Designing an antibody Fv against a heavy metal sensor histidine kinase

The target sequence comes from the heavy metal sensor signal transduction histidine kinase of Thermodesulfovibrio: MKKLIIKWQRLVQNNTTCPRCADTGLEIEKAYIKLKESLKHFNIEVLLEKHELTETEFNKNPLISNLILINDKPLEAWISAETGQSKCCSVCGDEECRTIQFRGNIYEAIPENLIIKASLIAASELIPIDKKSSILTIKNFK

The starting Fv, with VH and VL each numbered sequentially, is: VH: EVQLQQSGAELVKPGASVKLSCTASGFTSTNYVDHWVKQRPEQGLEWIGRIKPSNGKTKYDPKFQGKATITADTSSNSAYLQLSSLTSEDTAVYYCSRANPLSYRLYWGQGTLVTVSA VL: DIQMTQSPSSLSASLGGKVTITCKASQDVGKYLAWYQHKPGKGPRLLIHYASRLAPGIPSRFSGSGSGRDYSFSISNLEPEDIATYYCLQEMDLLTFGGGTKLEIK

Here is the predicted structure of the unmutated complex.
């Protein structure tokens, strides 16, 4: 059975995370439930892994927080999005937090539909295509 | 348990300066922001400014530019508020607060009363 | 500078009742808005952050809502310990408290 592993990592301190991470947490749970139910019909097991970053890891690279990896590849890479950053809030100091830029939109929390889109693209690579089942491979003729 | 202990009450004359302190105990994170807040009984709460002790950077509300100076000493786990050219309008309770910018955990000191009287 | 207009400046309500306090920002603050309770002789107490999220240990009878420039805060099932002054705080650019709302329970 093939596996689709969705890993979400974020900094958690004293049972609290930033608002963007908290919103992403709600979205990824909704996506996980739908993906697990749908992809079982294709013999694909969906696993959700939640990892708490240490302060040391975060301080080295704050942009590793609120990161979703699907089979070890970033969500942004699956959907050809860009990683960005924006100011989180003034009570937080001058820190900038991770964003995703996709087709002209900037997302501070990662919405369910982007998680599902990236996961379905990743799942499509788990479905084998018999490279010898085709009679002809068509190439450029001009 | 995290505690912020502020320095004791001050009775000072107009035109003088005062330096208030706020010392954290039980706090293990190195990534935090210290805020100062003014409370006058009839004027409500006013944010004065903040410092990020790891890099020493400060920001102030424009009303307190030139009035307030915020500093920190990471070795003593302390933040300081200096008020200059004191007037009767500086009579207030001053609170320090420490925030972890990643988790929104806020800790507050007990407040320090400053009384400016001739 | 972002200004915060908080209404009303004072309230009187009965035990078990409900009150609502509003804050309007001079510009969009992106849900970076908190609600604080302040009692004499104590430091401010965070009740709500990010417009609607309860702070740890805060009972669910406190609630917040809003977006953009317009935010609301409510206390249901009022108890005697709710006698306090309440403040909104915008956290988008610098920090700005609203003018406060003094709550009395009759």
């Amino acid at each position: 059975m093939k596996k689709l592993i969705i890993k979400w990592q974020r900094l958690v301190q004293n049972n609290t995370t930033c608002p963007r991470c908290a919103d992403t947490g709600l979205e990824i749970e909704k996506a996980y439930i739908k993906l697990k139910e749908s992809l079982k019909h294709f013999n694909i097991e969906v696993l959700l892994e939640k990892h708490e970053l240490t302060e040391t890891e975060f301080n080295k690279n704050p942009l590793i927080s609120n990161l979703i990896l699907i089979n070890d590849k970033p969500l942004e890479a699956w959907i050809s999005a860009e990683t960005g950053q924006s100011k989180c809030c003034s009570v937080c100091g001058d820190e900038e937090c991770r964003t995703i830029q996709f087709r002209g939109n900037i997302y501070e929390a990662i919405p369910e539909n982007l998680i599902i889109k990236a996961s379905l693209i990743a799942a499509s690579e788990l479905i084998p295509i018999d490279k010898k089942s085709s009679i002809l491979t068509i190439k450029n003729f001009k | 348990e995290v505690q912020l202990q502020q320095s004791g009450a001050e009775l000072v004359k107009p035109g003088a300066s005062v330096k208030l302190s706020c010392t954290a105990s039980g706090f293990t994170s190195t990534n935090y922001v210290d805020h100062w807040v003014k409370q006058r009984p009839e004027q409500g709460l006013e944010w004065i400014g903040r410092i990020k002790p790891s890099n020493g950077k400060t920001k102030y509300d424009p009303k307190f530019q030139g009035k307030a100076t915020i500093t920190a000493d990471t070795s003593s786990n302390s933040a300081y508020l200096q008020l200059s050219s004191l007037t009767s309008e500086d009579t207030a309770v001053y609170y320090c607060s420490r925030a972890n910018p990643l988790s929104y955990r806020l800790y507050w000191g007990q407040g320090t009363l400053v009384t400016v009287s001739a | 500078d972002i200004q915060m207009t908080q209404s009303p400046s004072s309230l009187s309500a009965s035990l078990g009742g409900k009150v609502t306090i509003t804050c309007k920002a001079s510009q969009d603050v992106g849900k970076y808005l908190a609600w604080y309770q302040h009692k004499p002789g104590k430091g401010p107490r965070l009740l709500i952050h990010y417009a609607s999220r309860l702070a740890p240990g805060i009972p669910s009878r406190f609630s917040g809502s809003g977006s953009g420039r317009d935010y609301s805060f409510s206390i249901s099932n009022l108890e005697p310990e709710d006698i306090a002054t309440y403040y909104c705080l915008q956290e988008m650019d610098l920090l700005t408290f609203g003018g406060g709302t003094k709550l009395e329970i009759k």

All structures and binding effects here are computed predictions, not measurements.

1. After VH Val33→Leu, Tyr104→His and Arg105→Lys, with VL Asp93→Glu, how well does this Fv bind? Probably less well than the starting design, which remains our template. There, VH Val33 rests on target Cys92, VH Tyr104 lies against target Pro19, Cys89 and Val91, and VL Asp93 forms a salt bridge with target Lys87. The variant cannot be placed reliably on the target, so we cannot trace the loss to any one swap.

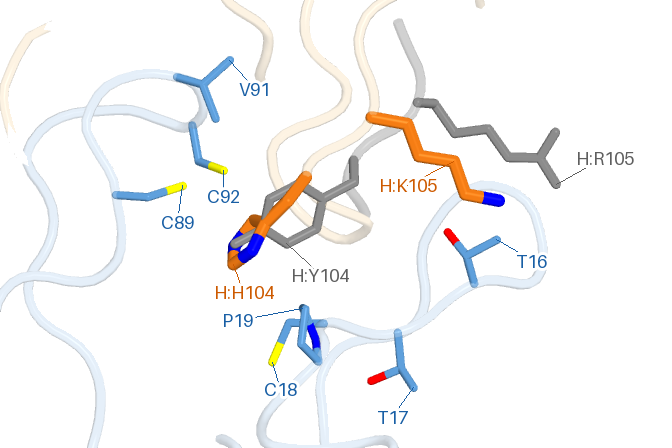
VH Tyr104→His and Arg105→Lys near target Thr16, Pro19, Cys89 and Val91, with old side chains gray, new ones orange and target residues blue. In every panel, a dashed line is a polar contact in that particular model; the text goes by what most predictions agree on, which may be fewer bonds.

2. Are VH Ser29→Asn, Lys59→Met and Pro101→Ala, with VL Glu91→His, likely to strengthen binding? No, they are probably neutral, and the template stays. VH gives up a hydrogen bond to target Glu55, a salt bridge to Asp94 and packing on Cys92. In possible compensation, VL His91 makes a backbone hydrogen bond with target Ser90, and removing VH Lys59 takes a positive charge away from target Lys87.

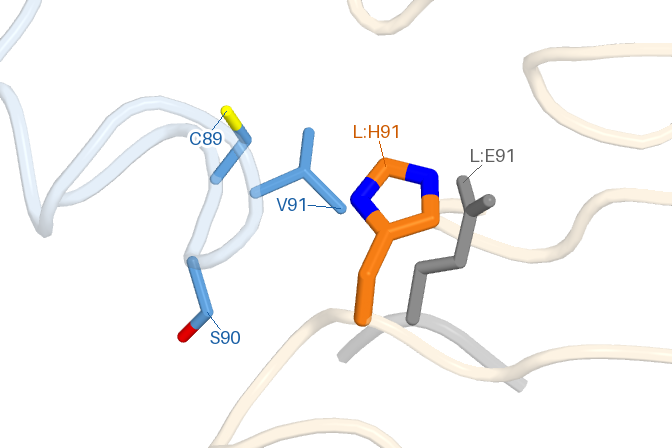
VL Glu91→His beside target Cys89, Ser90 and Val91.

3. Should we worry that VH Tyr104→Gly might wreck binding? No, it is predicted to leave binding alone, and we keep the template. Glycine loses the ring's packing on target Pro19, Cys89 and Val91, while VH Leu102 trades contacts with target Cys18 and Phe58 for Val12. The ring appears dispensable here, however well placed it looks.

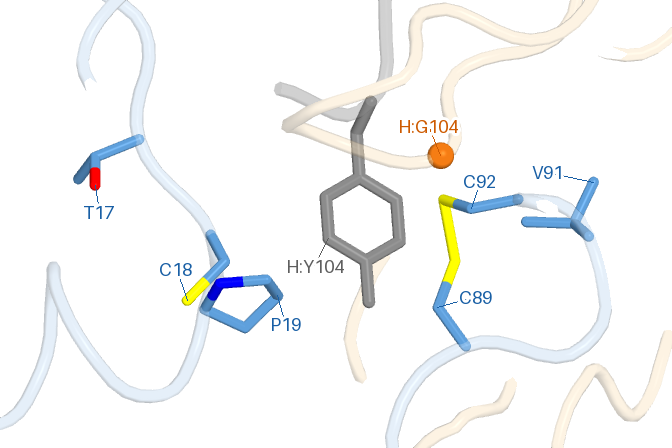
VH Tyr104→Gly beside target Pro19, Cys89 and Val91.

4. Would VH Asn31→Ser be preferred over the template for engaging the target? No, neither is predicted to bind better, so asparagine stays. Its backbone hydrogen-bonds to target Glu55, whereas serine only grazes Glu55 and Asn59. That bond seems to count for little in this setting.

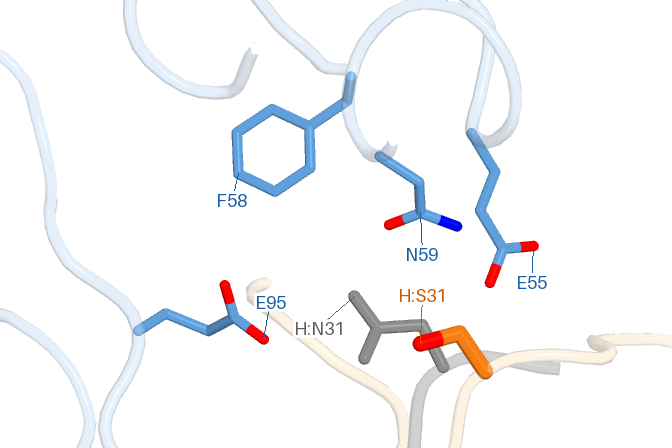
VH Asn31→Ser beside target Glu55, Phe58 and Asn59.

5. Do VH His35→Tyr and Arg50→Lys, with VL Pro56→Leu and Leu94→Arg, give the target a stronger partner? No, a weaker one is predicted, and the template stands. VH His35 packs against target Val91 and hydrogen-bonds to its backbone, and VH Arg50 pairs with target Asp94; the VL positions make little or no contact. Tyrosine may be too large beside target Val91, but with several swaps and no trustworthy model of the complex, that is conjecture.

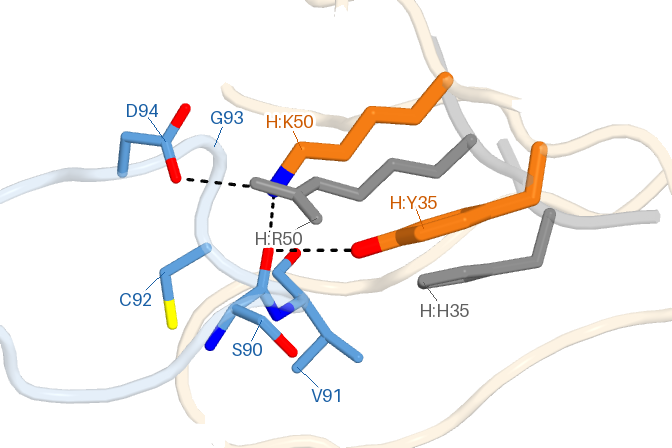
VH His35→Tyr and Arg50→Lys near target Val91, Gly93 and Asp94.

6. What is the expected affinity change for VH Leu102→Pro? An increase, making this the new template. Leucine lies against target Leu11 and Phe58 and shares a backbone hydrogen bond with Cys18. Proline loses that bond but nestles among target Leu11, Gln13, Thr17 and Cys18. Its ring restricts the backbone and may hold CDR-H3 in a shape that fits this patch.

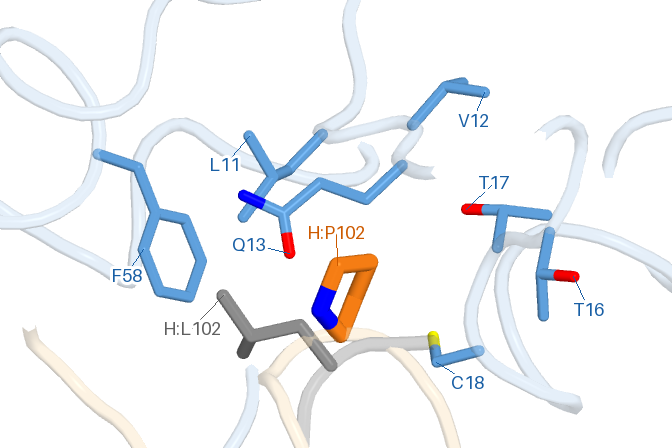
VH Leu102→Pro among target Leu11, Gln13, Thr17, Cys18 and Phe58.

7. After VH Asn100→Ser, how well does the Fv bind? Probably about as well as before, so the swap is dropped. Asparagine only brushes target Gln13, and serine only brushes target Cys92, which suggests little is at stake. VH Thr30 also loses a hydrogen bond to target Glu55 without evident cost.

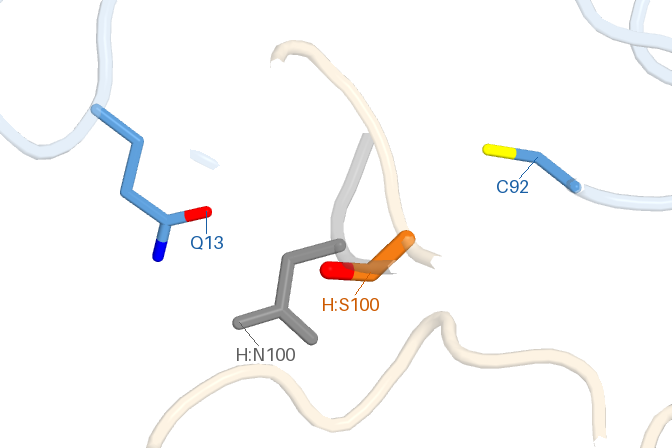
VH Asn100→Ser near target Gln13 and Cys92.

8. Are VH Ser29→Asn and His35→Trp, with VL Tyr50→Lys and Met92→Tyr, likely to strengthen binding? No, they probably weaken it, and none is kept. VH position 29 moves its hydrogen bond from target Glu55 to Gln13. VL Lys50 exchanges packing on target Pro19 for a salt bridge with Glu108, and the VL Tyr92 backbone bonds to target Lys87 and Ser90. VH Trp35 still touches target Val91 but lacks histidine's hydrogen bond to its backbone. That loss is a plausible cause, consistent with trial 5, though neither trial isolates it.

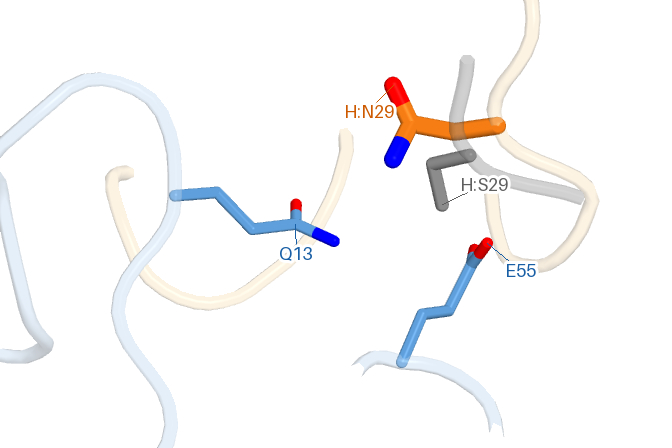
VH Ser29→Asn near target Gln13 and Glu55.

9. Should we fear that VL His49→Asn might spoil binding? No, the prediction shows no real change, and the template stays. This framework histidine has no lasting contact with the target, and asparagine scarcely reaches target Pro19. The position is probably too peripheral for this swap to matter.

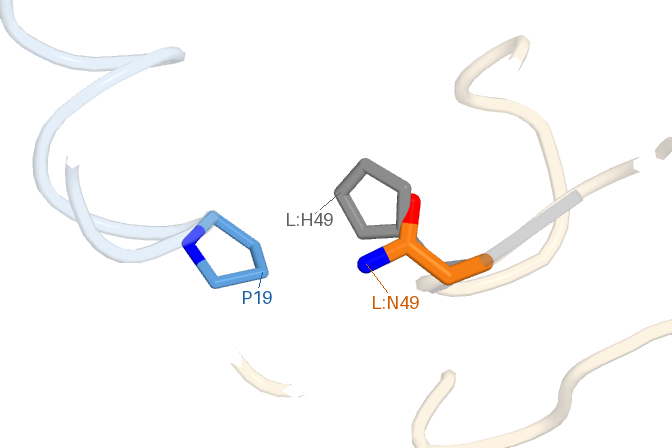
VL His49→Asn near target Pro19.

10. Would VH Tyr104→Trp be preferred over the template? No, neither is expected to bind better, so tyrosine remains. Both rings rest on target Pro19. Tryptophan adds a hydrogen bond to the target Thr17 backbone, while VH Thr30 loses one to target Glu55. With glycine also neutral earlier, this position seems tolerant of very different sizes.

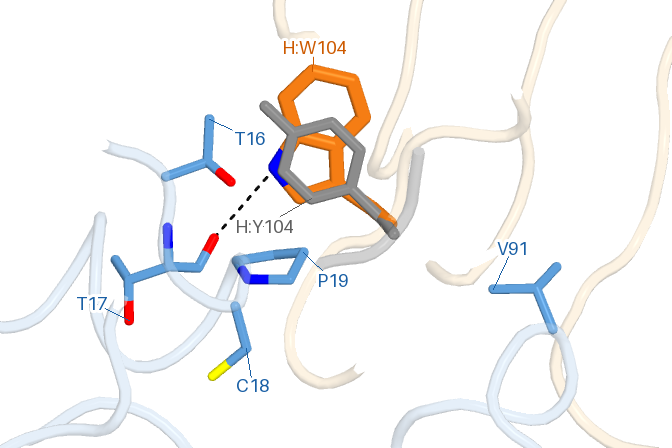
VH Tyr104→Trp beside target Thr17, Pro19 and Val91.

11. Do VH Ser29→Tyr, Pro101→Phe and Ser103→Ile, with VL Tyr50→Trp, give the target a stronger partner? Yes, a stronger one is predicted, and it becomes the template. Where proline made only glancing contact, VH Phe101 presses against target Phe58, Cys88, Cys92, Glu95 and Cys97. VH Ile103 likewise settles onto target Leu11, Thr16 and Thr17, and VH Tyr29 replaces a hydrogen bond to target Glu55 with packing on Gln13 and Glu55. VL Trp50 keeps hold of target Pro19, reaches Arg20 and hydrogen-bonds to Asp23. Larger side chains probably bury more surface, outweighing some packing lost by VH Pro102 and Leu106, but the credit belongs to the group.

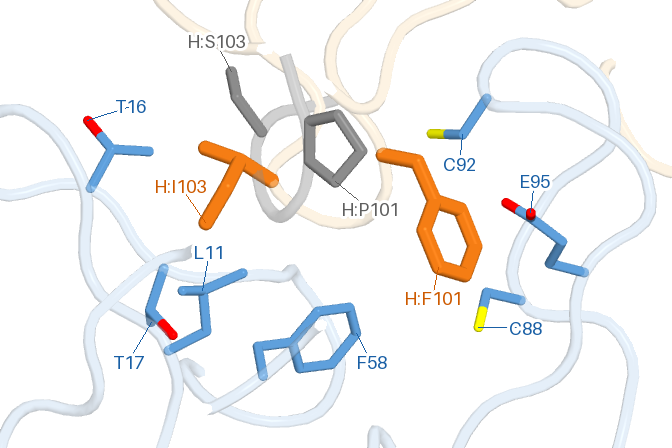
VH Pro101→Phe and Ser103→Ile among target Leu11, Thr16, Thr17, Phe58, Cys88 and Cys92.

12. What affinity change should we expect from VH Asn31→Ser on this template? A decrease, so asparagine stays. Serine preserves the hydrogen bonding to target Glu55 and Asn59 and even adds to it, so local contacts do not explain the result. The cost may lie elsewhere: VH Lys59, Phe101 and Pro102 lose packing on target Asp94, Cys97 and Cys18, respectively. The same swap was neutral in trial 4, so its effect appears to depend on the surrounding design.

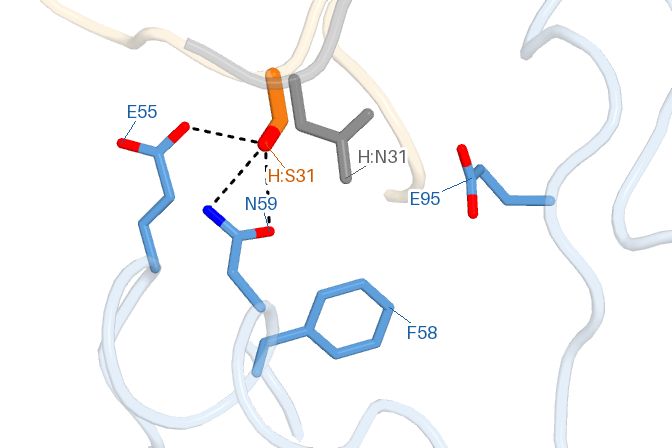
VH Asn31→Ser near target Glu55, Phe58, Asn59 and Glu95.

13. After VH Val33→Thr and Arg50→Asn, with VL Tyr32→Phe and Trp50→Arg, how well does the Fv bind? Probably better than before, and the template takes all four swaps. VH Thr33, shaped much like valine, stays against target Cys92 and adds a hydrogen bond to its backbone. VH Asn50 gives up arginine's contacts, including a salt bridge to target Asp94, but removes a like charge near Lys87. VL Phe32 loses hydrogen bonds to target Arg20 and Glu108 and shifts its packing from Cys88 to Lys87. VL Arg50 trades tryptophan's contacts for a salt bridge with target Glu108, despite the nearby target Arg20. Backbone bonding and rearranged charges may explain the gain, though no swap is tested alone.

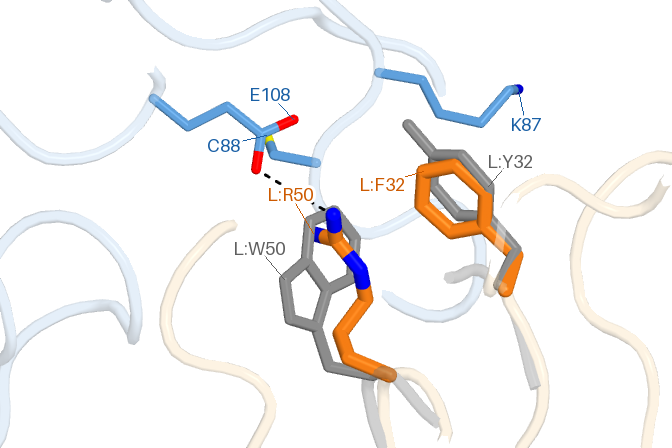
VL Tyr32→Phe and Trp50→Arg near target Lys87, Cys88 and Glu108, with the old binder laid onto the new pose.

14. Are VH Tyr32→Asn, Pro102→Lys, Ile103→Lys and Tyr104→Asp likely to strengthen binding? No, they probably weaken it greatly, and the template stands. VH Tyr32 hardly meets the target, but VH Pro102 sits against target Leu11, Cys18 and Phe58, VH Ile103 against target Gln13, Thr16 and Thr17, and VH Tyr104 against target Cys89 and Val91. Burying charges on this uncharged surface would strip them of water without supplying opposite charges. This remains an inference, since the variant has no dependable modelled placement.

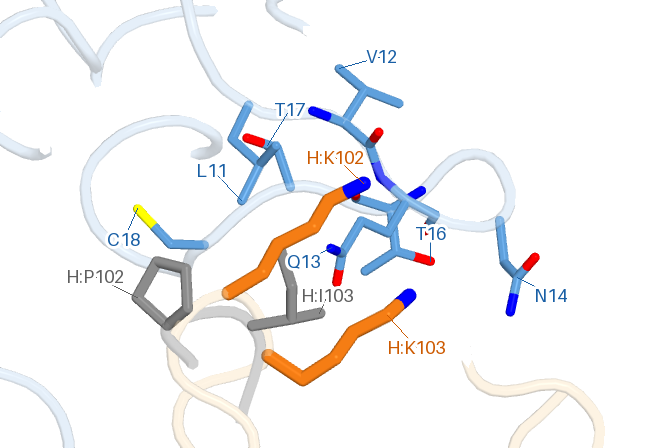
VH Pro102→Lys and Ile103→Lys near target Leu11, Gln13, Thr16, Thr17 and Cys18, with the variant laid onto the earlier design's pose.

The best design comes from trial 13 and is predicted to bind far better than the start. It carries VH Ser29→Tyr, Val33→Thr, Arg50→Asn, Pro101→Phe, Leu102→Pro and Ser103→Ile, with VL Tyr32→Phe and Tyr50→Arg: VH: EVQLQQSGAELVKPGASVKLSCTASGFTYTNYTDHWVKQRPEQGLEWIGNIKPSNGKTKYDPKFQGKATITADTSSNSAYLQLSSLTSEDTAVYYCSRANFPIYRLYWGQGTLVTVSA VL: DIQMTQSPSSLSASLGGKVTITCKASQDVGKFLAWYQHKPGKGPRLLIHRASRLAPGIPSRFSGSGSGRDYSFSISNLEPEDIATYYCLQEMDLLTFGGGTKLEIK

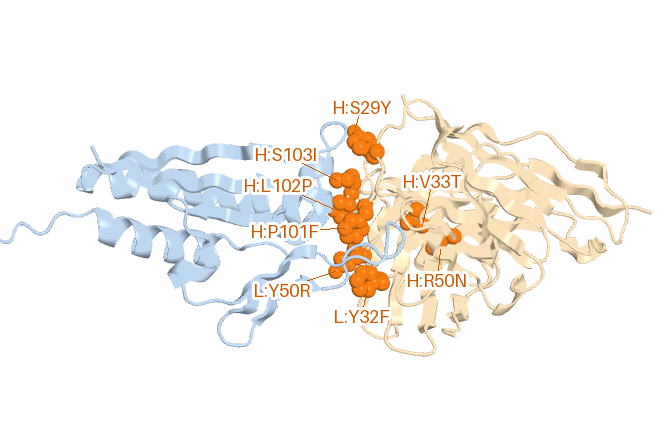
The whole final complex, with the target pale blue, the binder pale orange and side chains that differ from the start as orange spheres.

What, then, does this target want? The predictions favor a nonpolar CDR-H3 tip over the target surface around Leu11, Cys18, Phe58 and Cys92: an aromatic ring at VH 101, proline at VH 102 and a branched side chain at VH 103. Only the proline's benefit is shown in isolation. They also favor compact hydrogen-bonding residues, VH Thr33 and His35, against the backbone of target Cys92 and Val91, with VH Tyr29, Thr30 and Asn31 gathered around target Glu55.

Around that core, the favored design meets acidic residues with positive charges: VH Lys52 pairs with target Glu95, VH Lys57 and Lys59 with target Asp94, and VL Arg50 and Arg53 with target Glu108 and Asp23, respectively. Changing size at VH 104 offers little. The predictions caution against serine at VH 31 in the remodelled interface and, on the evidence of grouped swaps, against larger rings at VH 35 and especially charges across VH 102 to 104.